Side-chain substitutions in a minibinder against a diatom HPt domain

This site asks a binder to cover nonpolar surface while accommodating the charged and polar groups beside it, which are costly to strip of water. The target is an HPt domain-containing protein from Bacillariophyta, and the site is mostly helical. The binder has 63 residues. All structures and outcomes here are computed, and none comes from a measurement.

Target sequence: MASAEDVINWDEAMQQCGEDEEFLHELLNDFRGELETQLASIAETIQNPGEAPYHLIMRAAHVVKGAAANLMCGQLRTAAMNLEQTSKQVHEAGGTAAPQDIQAQVQLRYSELQVAVQNYMELLKTLNI

Starting binder: SEEARRLKAQIFGSDDEEELKILLAKSQRLKAEVLREEGISDDFFFLRFVEKYAEFKLAKIAQ

Backbone model:
């Protein structure tokens, strides 16, 4: 069964871009760079939590979610949404003072986002973008 | 928003450099306004997309 959360829904992405494939390729490359930036930010926050680590993760996930939605990247959108929601819950429950089992849920959602990002990068490589 | 959708349509339908410059400036202004009022919302991301398309078309004309 095909998932509505395909890596890139190509027909819909092309329709969004007015059937301009060159423009779509430019946007996909821009998104690759943004994904690298946001995941690096999350990784740094996990390693050096600082003041409000789950708020920072929530904000990074929010950016990924919004960008993914405009490029019809369903897997990334869903993974980013789940990470955003879970990070928000942990932040509101006290952040690093929150119960460890809900903090661990953030790690699970982050790993799902990492898989979605890997699949995106592999698809772009396959498409020679 | 309705205004953002109109901007997208105008940019998609234009090949005129001076019109595209005006539409780009409108997109940037509206994006800044949305950012102040709503933050990084769905409308913000849509206007960023619209802005990028205007920039893309202007870059093609400059070639």
């Amino acid at each position: 069964m095909a998932s509505a959360e395909d890596v890139i829904n190509w027909d819909e992405a092309m329709q969004q871009c007015g059937e301009d494939e060159e423009f779509l390729h430019e946007l996909l490359n821009d998104f690759r760079g943004e994904l690298e930036t946001q995941l690096a930010s999350i990784a740094e926050t996990i390693q050096n939590p600082g003041e409000a680590p789950y708020h920072l993760i929530m904000r990074a996930a929010h950016v990924v979610k919004g960008a993914a939605a405009n490029l019809m990247c369903g897997q990334l959108r869903t993974a980013a949404m789940n990470l955003e929601q879970t990070s928000k819950q942990v932040h509101e429950a006290g952040g690093t003072a929150a119960p460890q089992d809900i903090q661990a849920q953030v790690q699970l959602r982050y790993s799902e986002l990492q898989v979605a990002v890997q699949n995106y990068m592999e698809l772009l490589k396959t498409l020679n973008i | 928003s309705e205004e953002a959708r109109r901007l997208k349509a105008q940019i998609f339908g234009s090949d005129d450099e001076e019109e595209l410059k005006i539409l780009l400036a409108k997109s940037q202004r509206l994006k800044a306004e949305v950012l102040r009022e709503e933050g990084i919302s769905d409308d913000f991301f849509f206007l960023r997309f619209v802005e990028k398309y205007a920039e893309f078309k202007l870059a093609k004309i400059a070639q």

At the start, binder helix 3 presents F45, R48, F49, K52, Y53, F56 and K60 to the target, joined by K8 and F12 from helix 1 and I40 from a loop. Substitutions are always in the binder. Each trial builds on, and is compared with, the best design so far, called the current lead.

1. Under F56V, predicted binding to the target is much worse. Binder F56 lies against target D20, E22 and F23, whereas the valine variant cannot be placed reliably on the target. A short, branched side chain probably cannot cover what the ring does.

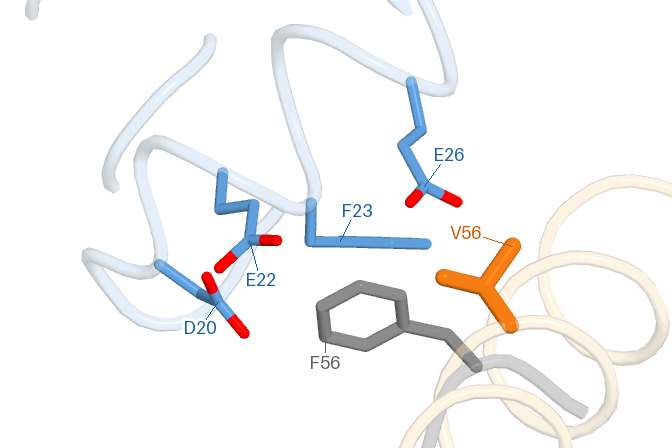
F56V beside target D20, E22, F23 and E26, with the old side chain gray, the new one orange and target residues blue. Throughout, dashed lines are the polar contacts of just the one model drawn; the text goes by what most predictions agree on, which may be fewer bonds.

2. Computed affinity following R48V, F49S and Y53F turns out far lower. In the current lead, R48 pairs with target E34, F49 touches target Q16, C17, F23 and L27, and Y53 meets target F23. The variant has no dependable bound model, and the lost charge, ring and hydroxyl cannot be weighed separately.

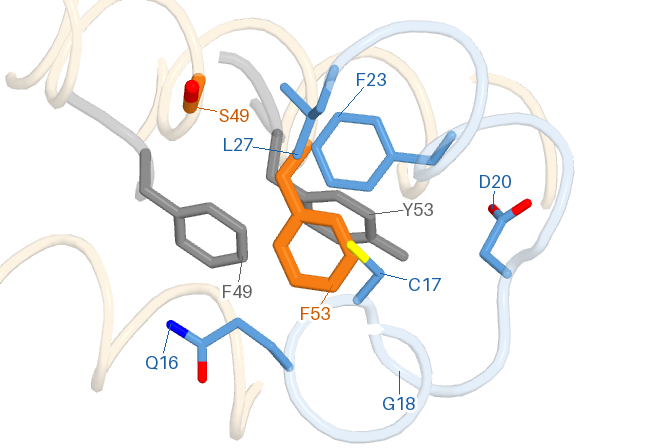
F49S and Y53F with target Q16, C17, G18, D20, F23 and L27.

3. Note on F56M: predicted binding goes down sharply. Methionine keeps the contact with target F23 but gives up target D20 and E22. Together with the valine result, this suggests that the position needs the breadth of a ring as well as hydrophobicity.

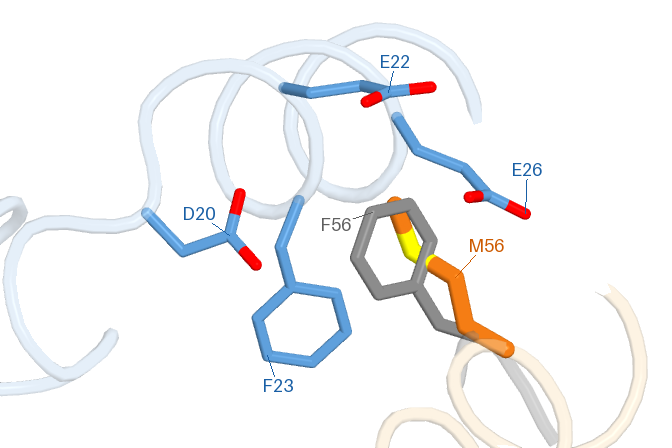
F56M with target D20, E22, F23 and E26.

4. For the I40M, F45W and F46H variant, modelled affinity falls relative to the current lead. M40 adds a contact with target V63, W45 stays on target V63 and G66 while its backbone hydrogen-bonds to target N70, and position 46 still only grazes that asparagine. These contacts do not explain the decline.

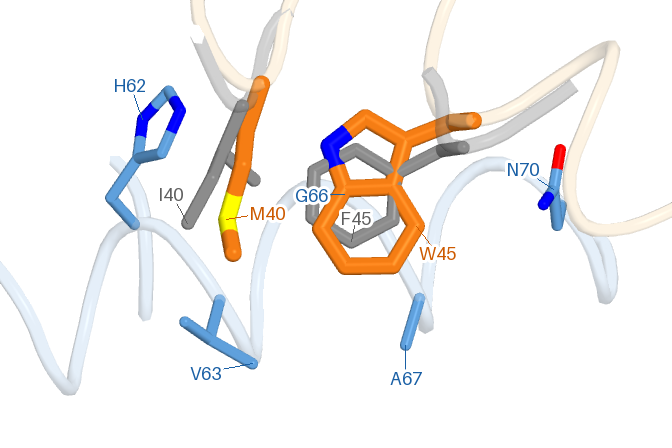
F45W and I40M with target H62, V63, G66, A67 and N70.

5. With I40R, F49D and Y53L, the predicted association deteriorates greatly, and no trustworthy binding geometry emerges. The original residues rest on target H62 and the patch around target F23. Burying the D49 carboxylate beside target F23 and L27 is plausibly costly, though the other substitutions may contribute.

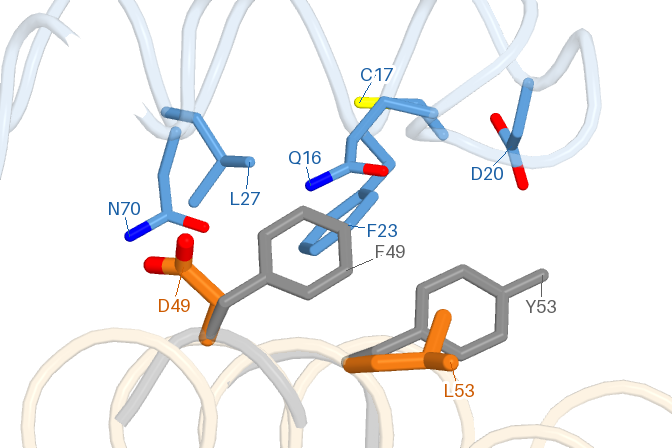
F49D and Y53L, laid onto the earlier design's pose, with target Q16, C17, D20, F23, L27 and N70.

6. In the I40E variant, recognition of the target is predicted to be better. This loop residue keeps its backbone hydrogen bond to target H62 and trades packing against that histidine for a salt bridge with target R59. Binder F45 and F49 also gain contacts with target H62 and N70, respectively. Charge pairing and closer seating of the rings may both help. This variant becomes the current lead.

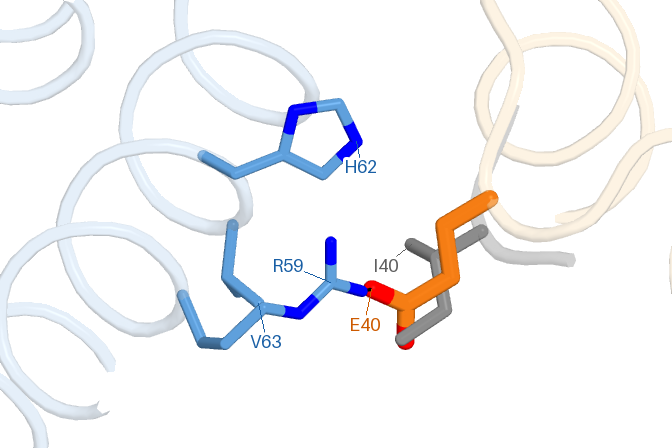
I40E with target R59, H62 and V63.

7. Under F49Y, Y53K and F56V, modelled binding is much worse. Y49 hydrogen-bonds to the backbone of target Q16 but leaves target C17, L27 and N70, and V56 retains only target F23. Binder K8, F45 and K60 also lose contacts. New salt bridges, from K53 to target D20 and from K52 to target D30, apparently cannot make up for the lost packing.

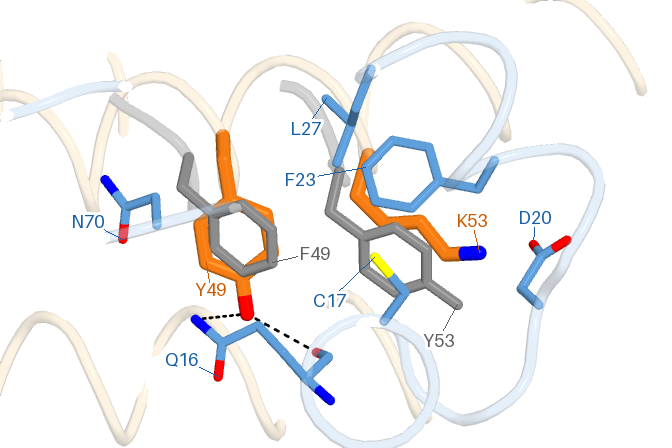
F49Y and Y53K with target Q16, C17, D20, F23, L27 and N70.

8. Expected affinity following K8S, E40H and F56I turns out far lower. The substitutions remove the lysine that hydrogen-bonds to target Q16, the carboxylate paired with target R59 and the ring covering target D20, E22, F23 and E26. The modelled complex is too uncertain to show what replaces these contacts.

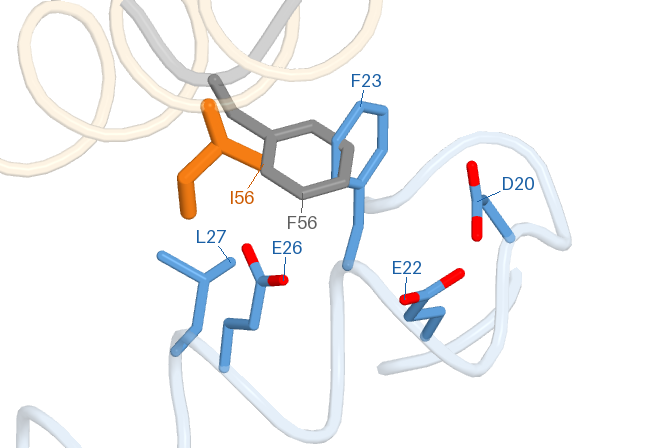
F56I with target D20, E22, F23, E26 and L27.

9. Note on F45H: computed binding goes down steeply. Binder F45 lies over target H62, V63 and G66, where glycine leaves room for a ring to approach the helix. The histidine variant finds no convincing placement, perhaps because its smaller, more polar ring suits this surface poorly.

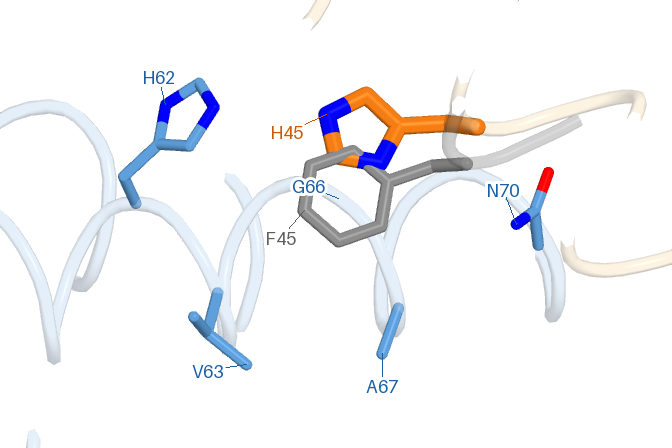
F45H with target H62, V63, G66, A67 and N70.

10. For the G13A, F45Y and Y53R variant, predicted affinity rises greatly. R53 preserves the contact with target F23 and adds packing and a salt bridge to target D20, as suits a long side chain with a charged tip. Y45 keeps target H62, G66 and the backbone bond to N70, but leaves V63. A13, like the glycine before it, makes no lasting target contact, though alanine could stabilize helix 1. Binder K8 loses its bond to the backbone of target Q16, and F49 loses target C17. No substitution can be credited alone, and all three are carried into the current lead.

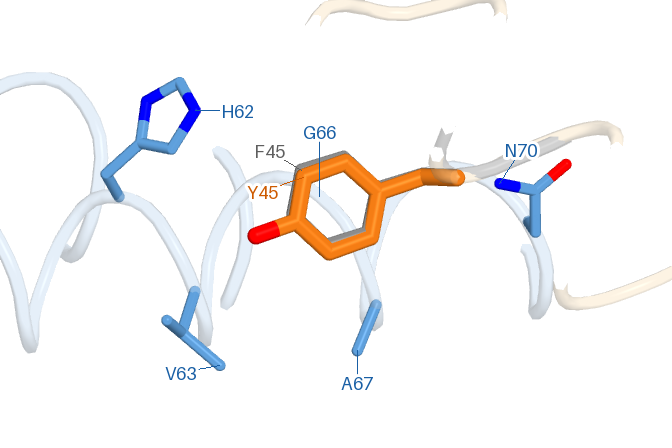
F45Y with target H62, V63, G66, A67 and N70.

11. With R53I, the modelled association deteriorates severely. Isoleucine abandons target D20 and F23 and only brushes target Q16. Binder F49 and K52 also come away from target F23, although K52 gains a salt bridge to target D30. Arginine thus appears to support its neighbours' packing as well as its own.

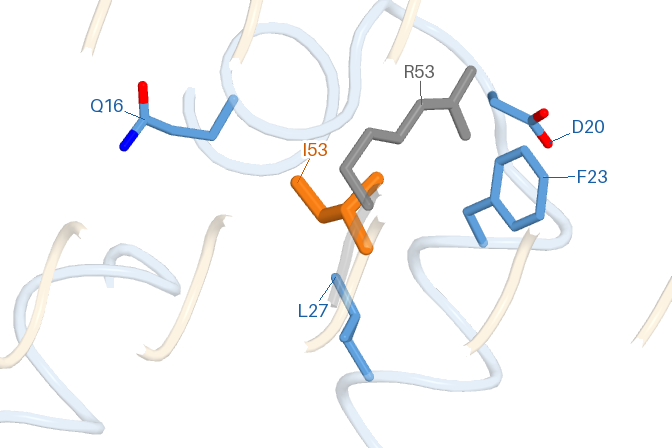
R53I with target Q16, D20, F23 and L27.

12. In the K52Y variant, predicted recognition of the target is much poorer. Binder K52 lies along target F23 and L27, and tyrosine yields no reliable complex. A rigid ring may not fit where the slender, flexible lysine does, and the lost charge may also matter.

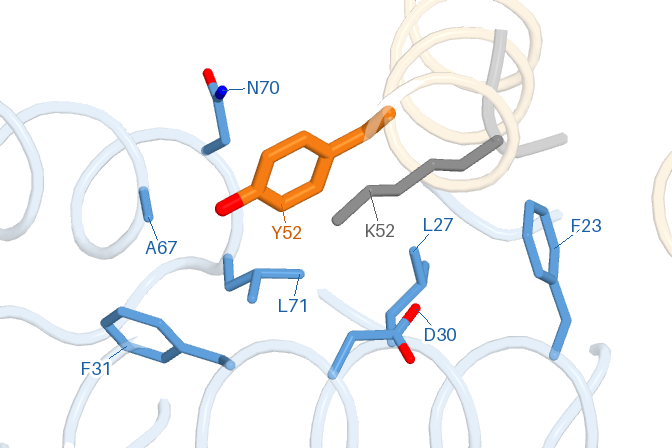
K52Y with target F23, L27, D30, F31, A67, N70 and L71.

13. Under F12Y, computed binding is worse. The helix 1 ring stays against target C17 and G18 and adds a hydrogen bond to the backbone of target Q16, while binder F49 regains target C17. The contacts leave the loss unexplained, though desolvating the hydroxyl is one possible cost.

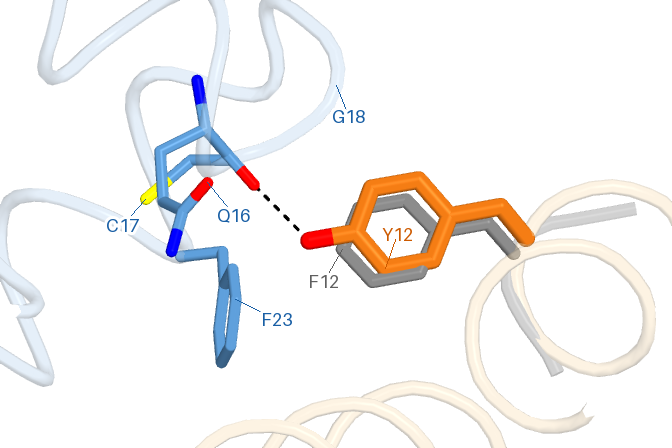
F12Y with target Q16, C17, G18 and F23.

14. Predicted affinity following Y45E, F46I and K52Q turns out much lower. E45 holds on to target G66 and N70 but loses target H62, I46 drops a marginal contact with target N70, and Q52 packs much as lysine does. Losing the ring at 45 or the positive charge at 52 could each contribute.

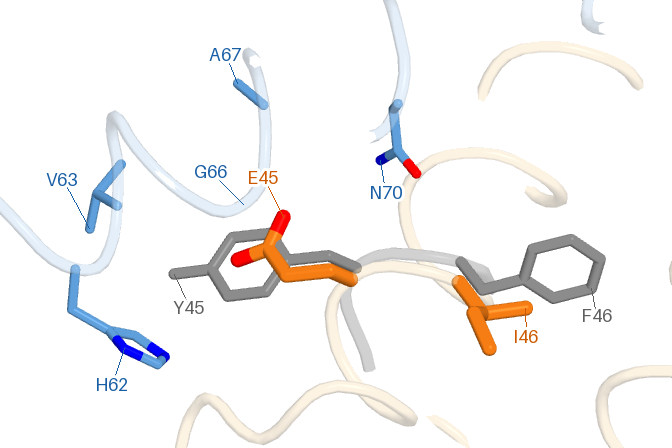
Y45E and F46I with target H62, V63, G66, A67 and N70.

15. Note on E40D, F56Q and K60Y: modelled binding goes down. D40 forms a salt bridge with target R59, which E40 no longer makes in the current lead. However, Q56 loses target E22 and E26, Y60 forfeits the salt bridge to target E22, and binder Y45 slips off target H62. These losses seem to outweigh the gain.

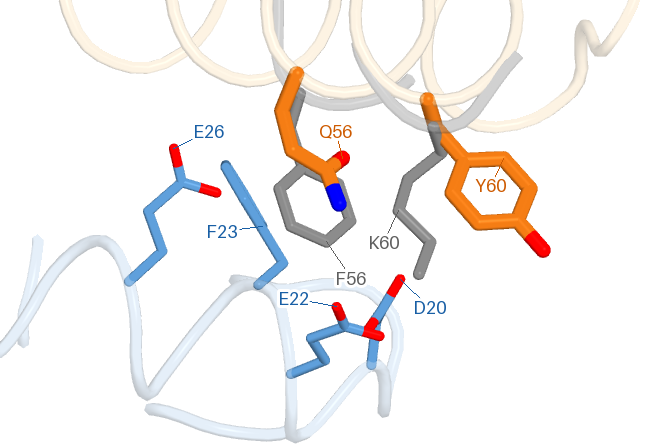
F56Q and K60Y with target D20, E22, F23 and E26.

16. For the K8R, Y45T and K52R variant, expected affinity falls far below that of the current lead. R8 hydrogen-bonds to the backbone of target Q16, and R52 pairs with target E26 and D30 but leaves target F23. T45 loses target H62, and binder R48 parts from target E34. As in trial 7, new polar contacts do not appear to compensate for those given up.

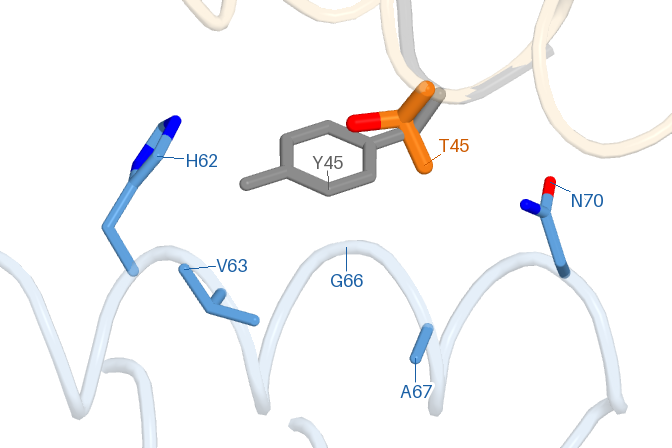
Y45T with target H62, V63, G66, A67 and N70.

17. With K52W, the predicted association deteriorates sharply. Replacing the lysine that rests on target F23 and L27 again leaves the bound arrangement uncertain. Both aromatic replacements add bulk and remove charge, so either effect could be responsible.

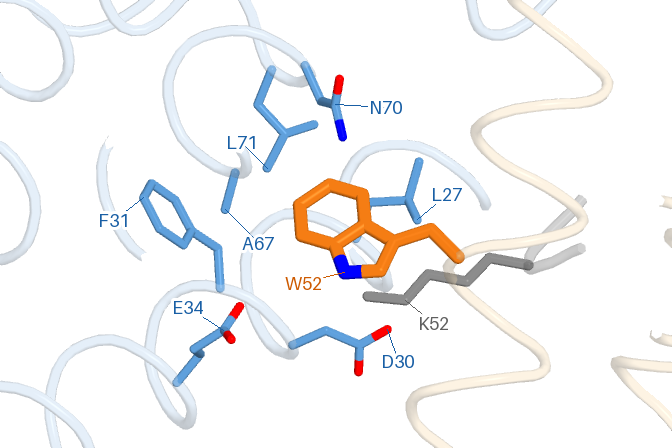
K52W with target L27, D30, F31, E34, A67, N70 and L71.

The best design overall comes from trial 10 and carries G13A, I40E, F45Y and Y53R. It is predicted to bind far better than the start, and its interface is modelled with confidence.

Final binder: SEEARRLKAQIFASDDEEELKILLAKSQRLKAEVLREEGESDDFYFLRFVEKRAEFKLAKIAQ

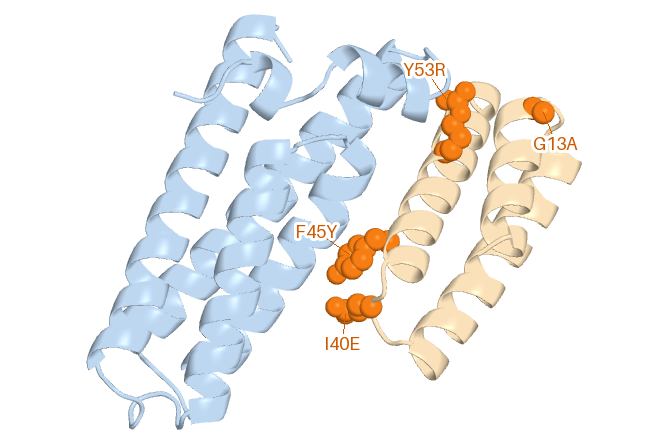
The whole final complex, with the target pale blue, the binder pale orange and side chains that differ from the start as orange spheres.

The predictions favor a binder that surrounds target F23 with F49, K52, R53 and F56 from helix 3. Phenylalanine is preferred at 56 and probably at 49, which is only changed alongside other positions. Positions 52 and 53 appear to suit long, positive side chains that can also pack, with R53 reaching target D20. Tyrosine or phenylalanine at 45 covers target H62 and G66, and phenylalanine at 12 covers target C17 and G18. Around this core, binder R48 and K60 pair with target E34 and E22. Glutamate is favored over isoleucine at loop position 40, whose backbone bonds to target H62, although its salt bridge to target R59 is absent from the final model.

The predictions disfavor valine or methionine at 56, histidine at 45, isoleucine at 53, bulky aromatics at 52 and an added hydroxyl at 12. More broadly, they favor salt bridges that leave the aromatic packing in place over those gained at its expense.